The target was a phasin domain-containing protein from Priestia.

Target sequence: MARQQGLEHLTHEVSDAAHKVGDALHHVSDTVGEAIEREFLKAKYLAQALVLESYANTVRRAVNHFNEGAQENVNACGIHASSWLGHQKDVYIEHQAQLTTKSQKANETGSTLIQKLETLAADLRSKAKNIA

Starting binder sequence: NIEDLKKEFPELLEELIKLKKKNIKISKKFKAADDDDDDDDDDEEESIKILESILKNKKMKDIADEIEEVQKELAKQ

This is the structural model for those sequences.
């Protein structure tokens, strides 16, 4: 009788311990799942930032190349245009004004686009840093 | 507005390429008459090749979906 009740008491203690271990393992599994989700989300934000930064660098390449060669052509055309008369000189001057105006507009638009893209990328990187 | 800038910049790039090609035509008139500068792959022609390569990159056209998705994501709190 006493040994039977003592054995039942030990069985309940083992059963209680097994439940506590099971609850702890379940909690650990949920914690690991949440950590994996956070790492995936962090990686997503960093990948998006890299895409925007890559695009901004492509725009920067275009902006850097807008004026390449133009200075040499302006110098050469300036020398020869002094000998030009009338209509041909007017066409050249108008073309150079258009090139200058569009080059300036493209530089301004491109620079603003780069700034906004890099701000978005920085926001994504900040959001990734704040995960956890 | 980044959405407007994203559409506007490729259009400006196309217009600038056209103007640079016209500039090369004018420059070639002078260079043919001068004959002491035989550099057909001058800096402006290289610039045009680079700009056309940039414009042909589908990332330039397709970034709109990425920007929209990023803006939605950043709006989440």
């Amino acid at each position: 009788m006493a040994r039977q009740q003592g054995l039942e008491h030990l069985t309940h203690e083992v059963s209680d311990a097994a439940h506590k271990v099971g609850d702890a393992l379940h909690h650990v599994s949920d914690t690991v799942g949440e950590a994996i989700e956070r790492e995936f989300l962090k990686a997503k934000y960093l990948a998006q930032a890299l895409v925007l930064e890559s695009y901004a660098n492509t725009v920067r390449r275009a902006v850097n190349h807008f004026n390449e060669g133009a200075q040499e052509n302006v110098n050469a055309c300036g020398i020869h245009a002094s000998s030009w008369l009338g209509h041909q000189k007017d066409v050249y001057i108008e073309h150079q004004a258009q090139l200058t105006t569009k080059s300036q507009k493209a530089n301004e638009t491109g620079s603003t686009l780069i700034q906004k893209l890099e701000t978005l990328a920085a926001d994504l990187r900040s959001k990734a840093k704040n995960i956890a | 507005n980044i959405e407007d800038l994203k559409k506007e910049f490729p259009e400006l790039l196309e217009e600038l390429i056209k103007l640079k090609k016209k500039n090369i035509k004018i420059s070639k008139k002078f260079k043919a008459a001068d004959d002491d500068d035989d550099d057909d792959d001058d800096d402006e022609e290289e610039s045009i090749k680079i700009l056309e390569s940039i414009l042909k990159n589908k990332k330039m056209k397709d970034i709109a979906d990425e920007i929209e998705e990023v803006q939605k994501e950043l709006a989440k709190q």

All structures and effects of substitutions described here were inferred from computed models, and none was measured.

## Round 1: L16V

Following L16V, the target was predicted to be bound better than by the starting design. In binder helix 1, L16 had packed against target F66 and S103. The shorter valine kept F66 and met K102 in place of S103, while a hydrogen bond to target N73 passed from binder E44 to D41. A compact hydrophobic side chain may have fitted more comfortably, although the contacts gave no clear reason. This variant became the current lead.

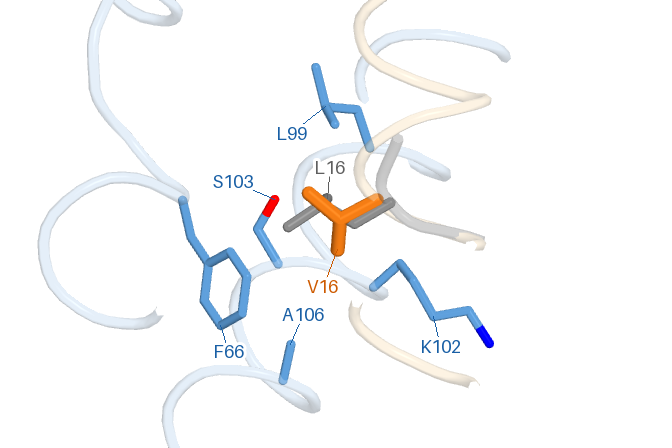
L16V is shown near target F66, K102 and S103, with the old side chain gray, the new one orange and target residues blue. Throughout, dashed lines are the polar contacts of just the one model drawn; some don't hold up in repeat predictions, and the text doesn't count them.

## Round 2: K6L/K20M/M60N

K6L/K20M/M60N produced much looser predicted binding than the current lead and was discarded. In helix 1, K20 had hydrogen-bonded to the backbone of target F66 and E68. Methionine could not replace those bonds, though it packed against target V63 and F66. In helix 3, M60N gave up packing on target Y55, and L6 made no lasting contact. The binder adopted a different pose, so the loss could not be assigned to one substitution.

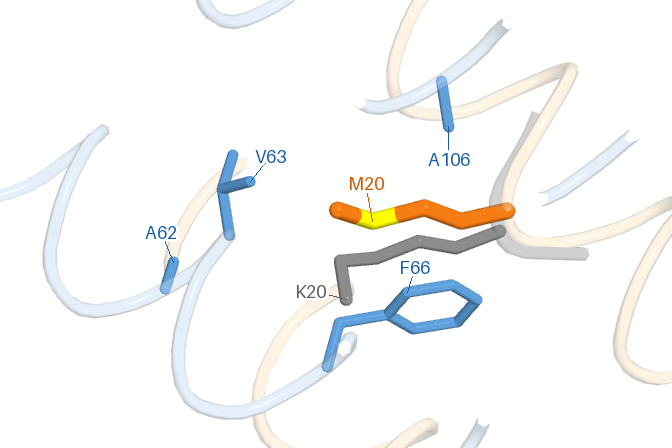
K20M is shown near target V63 and F66, with the old binder overlaid on the new pose.

## Round 3: F9L/D43E/I63Y

In summary, F9L/D43E/I63Y was a predicted setback and was dropped. F9, in helix 1, had spanned a largely nonpolar patch formed by target V59, A62, V63, F66, T109, G110 and L113. Leucine gained A106 but no longer reached A62, V63, F66 or L113. Binder E43 kept a negative charge beside target E72, while Y63 added target V51 to its contact with Y55. Removal of the phenyl ring was the likeliest cause, though it was not tested alone.

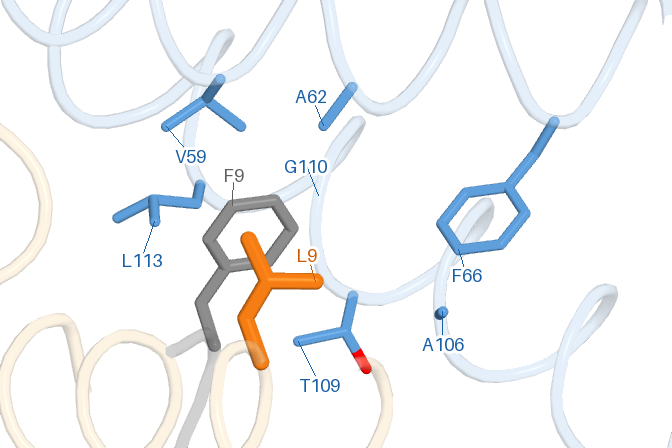
F9L is shown among target V59, A62, F66, T109 and L113.

## Round 4: F9V/D34Y/D36Y

With F9V/D34Y/D36Y, predicted affinity decreased sharply, and the current lead stood. Of the patch covered by binder F9, valine reached only target T109 and L113. D34Y removed a hydrogen bond to target H80, although Y36 in the adjoining binder loop packed against that histidine. The result again suggested that position 9 needed a large side chain to fill the space between target helices.

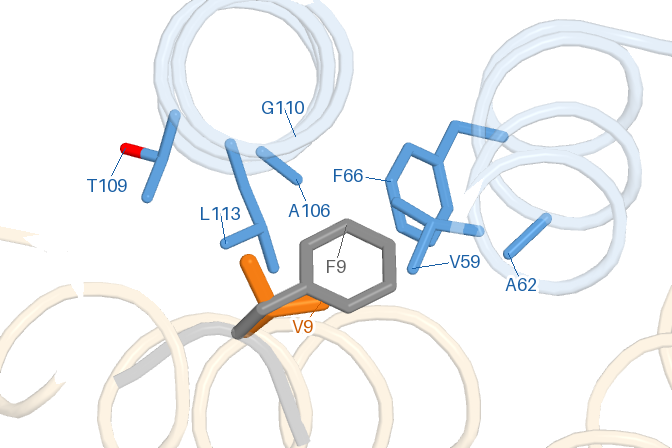
F9V is shown among target V59, F66, T109 and L113.

## Round 5: E15Y/L74G/Q77E

E15Y/L74G/Q77E was read as a probable loss in affinity and was set aside. E15Y removed a salt bridge from helix 1 to target K102. L74G stripped helix 3 of a side chain that had packed against target L120, D123 and L124, and glycine also tends to destabilize helices. At the binder's C-terminus, E77 gained a hydrogen bond to target Y45 and a salt bridge with K127, which apparently did not compensate.

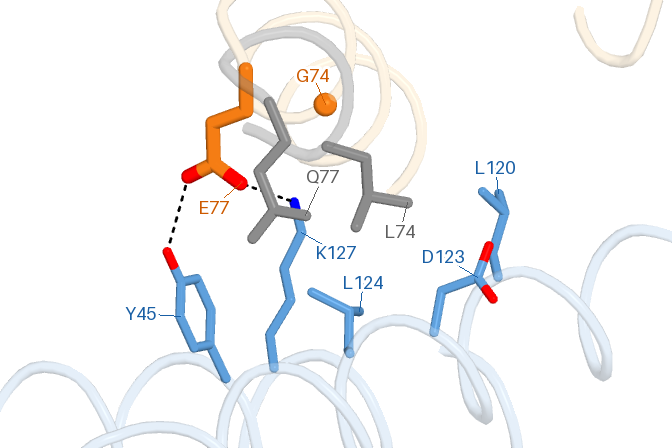
L74G and Q77E are shown near target Y45, L120, L124 and K127.

## Round 6: E8R/L12V/L51R

Following E8R/L12V/L51R, the target was predicted to be bound far worse than by the current lead, which was retained. E8R replaced a salt bridge to target K105 with a like charge, and L12V lost contact with target T109. In helix 2, L51 had packed against target A62, H65 and F66, whereas arginine found no stable partner. The pose shifted, and binder F9 separated from target F66. Placing a charge on this hydrophobic face was plausibly costly.

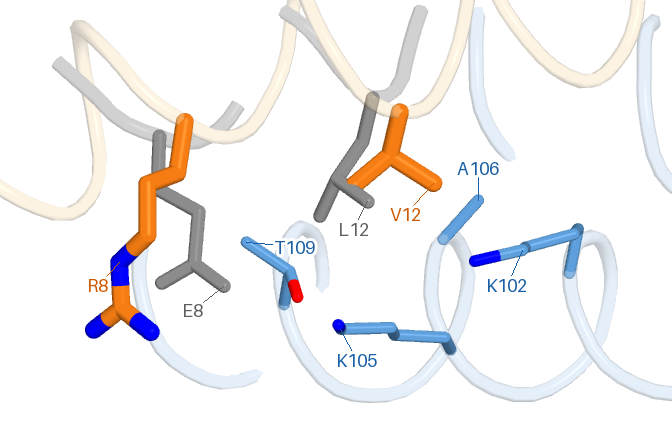
L12V and E8R are shown near target K105, A106 and T109.

## Round 7: K6W/K29V/E44T

K6W/K29V/E44T gave predicted binding about equivalent to that of the current lead and was not adopted. Binder W6 packed against target L113, which lysine had only grazed, and position 29 stayed clear of the target. In helix 2, T44 exchanged packing on target G69 for a hydrogen bond to its backbone, while binder D41 lost its bond to target N73. These small changes may have mattered little or cancelled out.

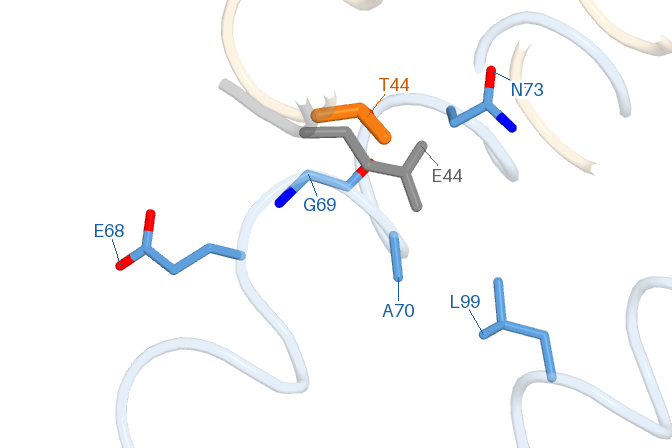
E44T is shown near target G69 and N73.

## Round 8: Q77N

Q77N amounted to a neutral change in the prediction and was not kept. The binder's terminal glutamine had made no persistent contact, and the shorter asparagine merely brushed target K127. Exchanging one amide for another at a probably mobile chain end offered little to gain or lose.

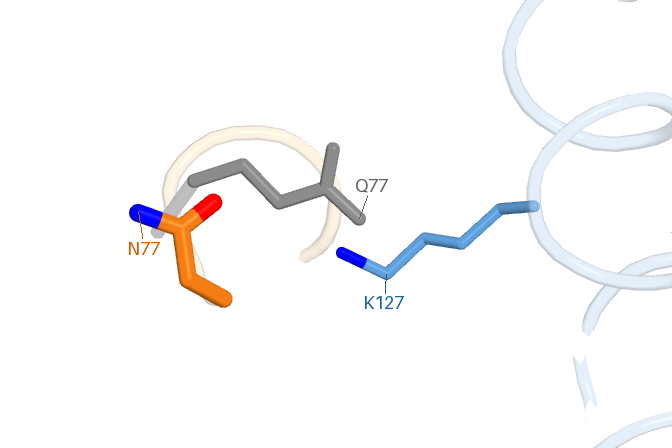
Q77N is shown beside target K127.

## Round 9: I2D/K20R/L74A

With I2D/K20R/L74A, affinity was expected to fall steeply, and the variant was rejected. At the start of helix 1, I2 had packed against target L113, K116 and L117. Aspartate formed a salt bridge with K116 but abandoned both leucines. Binder R20 lay against target L99 without lysine's backbone hydrogen bonds, and A74 was too short to retain the packing on target L120, D123 and L124. Any of these losses could have contributed.

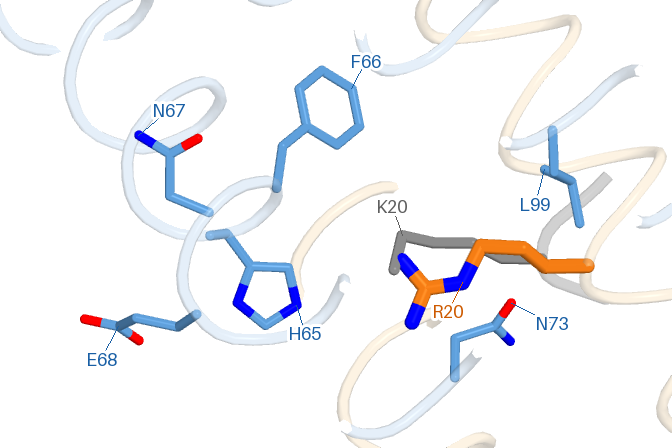
K20R is shown near target F66, E68 and L99.

## Round 10: I26L

The reading for I26L was probably no real difference in affinity, so the current lead remained. In helix 1, leucine preserved isoleucine's packing on target H95 and added Y92. A hydrogen bond to target N73 moved from binder N23 to E44. Either hydrophobic isomer seemed adequate against these rings, and the additional contact brought no evident benefit.

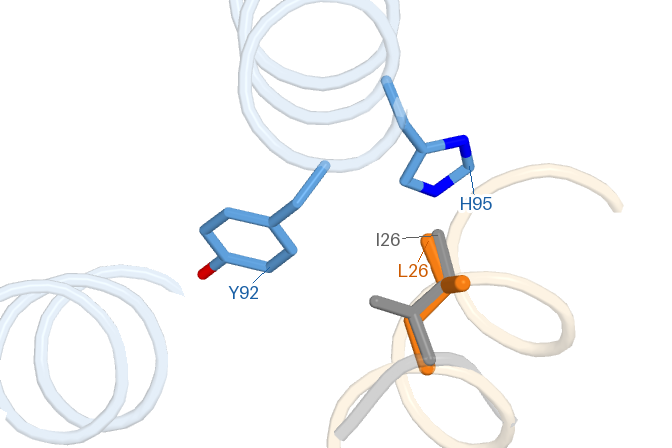
I26L is shown beside target Y92 and H95.

## Round 11: L13M/D34L/K59L

Following L13M/D34L/K59L, the target was predicted to be held far more weakly than by the current lead, and the set was dropped. In helix 1, M13 lost leucine's packing on target F66, and L34 could not hydrogen-bond to target H80. In helix 3, L59 gained packing on target Y55 and T58. Binder I2 also disengaged from target L113, K116 and L117, suggesting that the disturbance extended along helix 1.

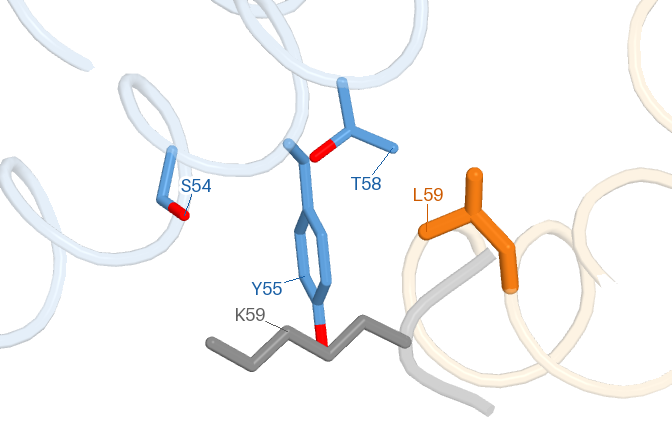
K59L is shown near target S54, Y55 and T58.

## Round 12: V70K

V70K produced looser predicted binding than the current lead and was discarded. In helix 3, valine had rested against target Q48, L52 and L124. Lysine made no sustained contact, and nearby binder E66 and I67 lost their packing on target V51 and L117, respectively. This lone substitution indicated that the leucine-lined site suited a compact nonpolar residue better than a long, charged one.

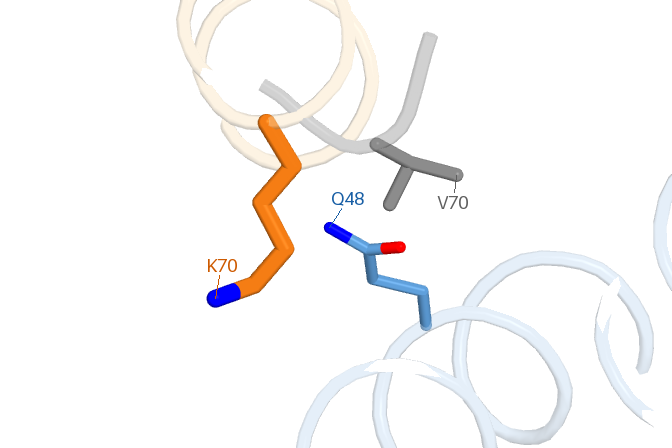
V70K is shown near target Q48, with the old binder overlaid on the new pose.

## Round 13: E8Q

Overall, E8Q was predicted to be neutral, leaving the current lead unchanged. Glutamine gave up the salt bridge from helix 1 to target K105 and only skimmed T109. The ion pair therefore appeared dispensable, as solvent-exposed pairs often are. Its loss alone was unlikely to explain round 6, although arginine there may have added repulsion.

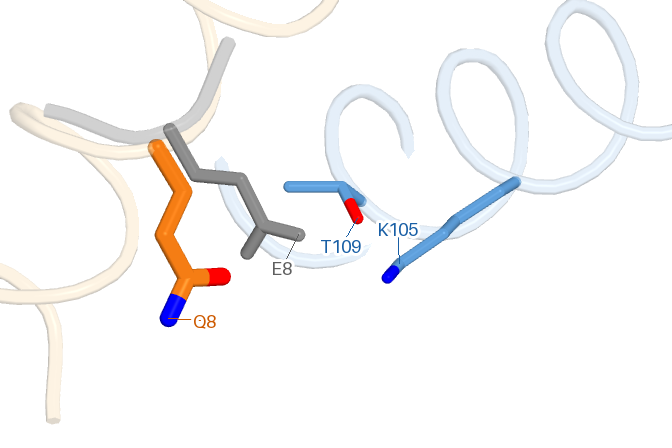
E8Q is shown near target K105 and T109.

## Round 14: D36E/D43K/I63M

With D36E/D43K/I63M, affinity was predicted to increase, and this variant became the current lead. In helix 2, D43K turned a like-charge encounter with target E72 into a salt bridge. In helix 3, flexible M63 reached target V51 and S54 as well as Y55, and binder A64 and I67 also settled against Y55. The loop residue E36, like aspartate before it, scarcely met target H80. Charge complementarity and broader packing were both plausible causes, but they were not separated.

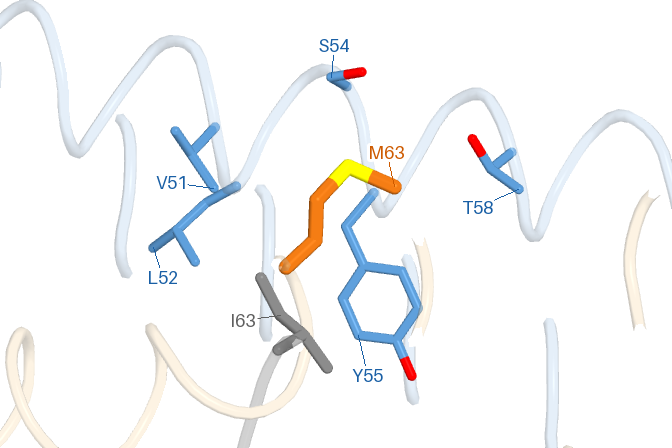
I63M is shown near target V51, S54 and Y55.

## Round 15: S27L/E36D/K59A

S27L/E36D/K59A was judged likely to make little difference to affinity and was not carried forward. In helix 1, L27 traded serine's hydrogen bond to target N73 for packing on N73, W84 and Y92. The restored binder D36 hydrogen-bonded to target H80, and position 59 remained out of contact. Binder D41 and K76 lost hydrogen bonds elsewhere, so gains and losses may have balanced.

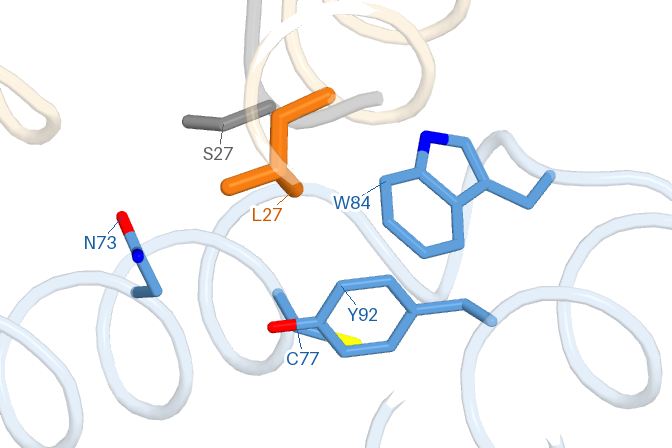
S27L is shown near target N73, W84 and Y92.

## Round 16: F9I/L19F/E44D

Following F9I/L19F/E44D, the target was predicted to be bound much worse than by the current lead, and the variant was rejected. Binder I9 retained only target V59 and L113. F19 kept target L99 but left H95, Q98 and K102 for F66, G69 and A70. Binder D44 brought a negative charge close to target E72, and I2 lost its packing. As with leucine and valine, isoleucine at position 9 covered less of the patch, though the accompanying substitutions may have shared responsibility.

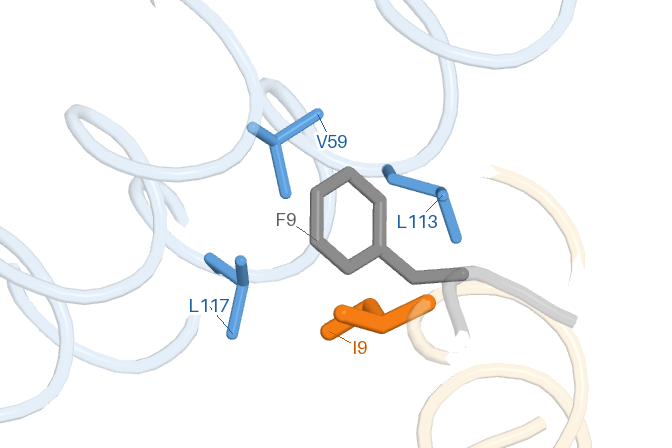
F9I is shown near target V59, L113 and L117, with the old binder overlaid on the new pose.

## The resulting design

The best design was that of round 14, carrying L16V/D36E/D43K/I63M. Its interface was modelled with confidence, and it was predicted to bind far better than the starting design.

Its sequence: NIEDLKKEFPELLEEVIKLKKKNIKISKKFKAADDEDDDDDDKEEESIKILESILKNKKMKDMADEIEEVQKELAKQ

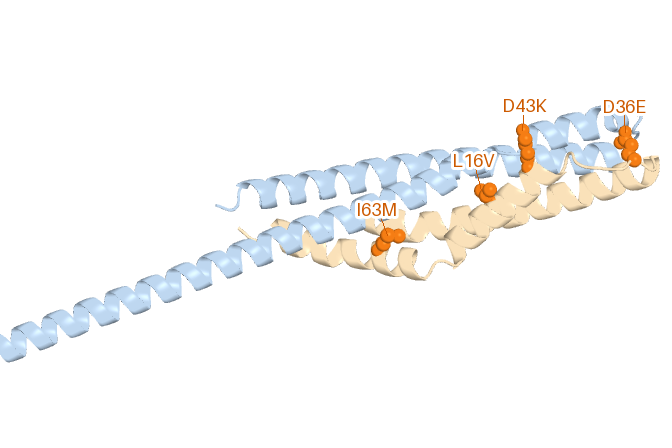
The whole final complex is shown with the target pale blue, the binder pale orange and side chains that differ from the start as orange spheres.

The predictions favored a long hydrophobic face on binder helix 1, with phenylalanine at position 9 between target V59, F66 and L113. Around it lay the aliphatic I2, L5, L12, L13 and L19, with valine preferred to leucine at 16. Binder L51 approached target F66 from helix 2. On helix 3, the favored arrangement placed methionines at 60 and 63 against target Y55, and V70 and L74 against the surface around target L124.

At the polar margins, the best model paired binder K20 with the target backbone, E15 with target K102, K43 with target E72, and E73 with target K44. Binder positions 8, 26 and 77 tolerated conservative changes.

The predictions disfavored lysine at binder position 70. Less certainly, because the substitutions came in groups, they argued against smaller side chains at 9 or 74, charges at 2 or 51, replacement of K20, and acidic residues beside target E72. New peripheral contacts generally did not make up for lost hydrophobic packing.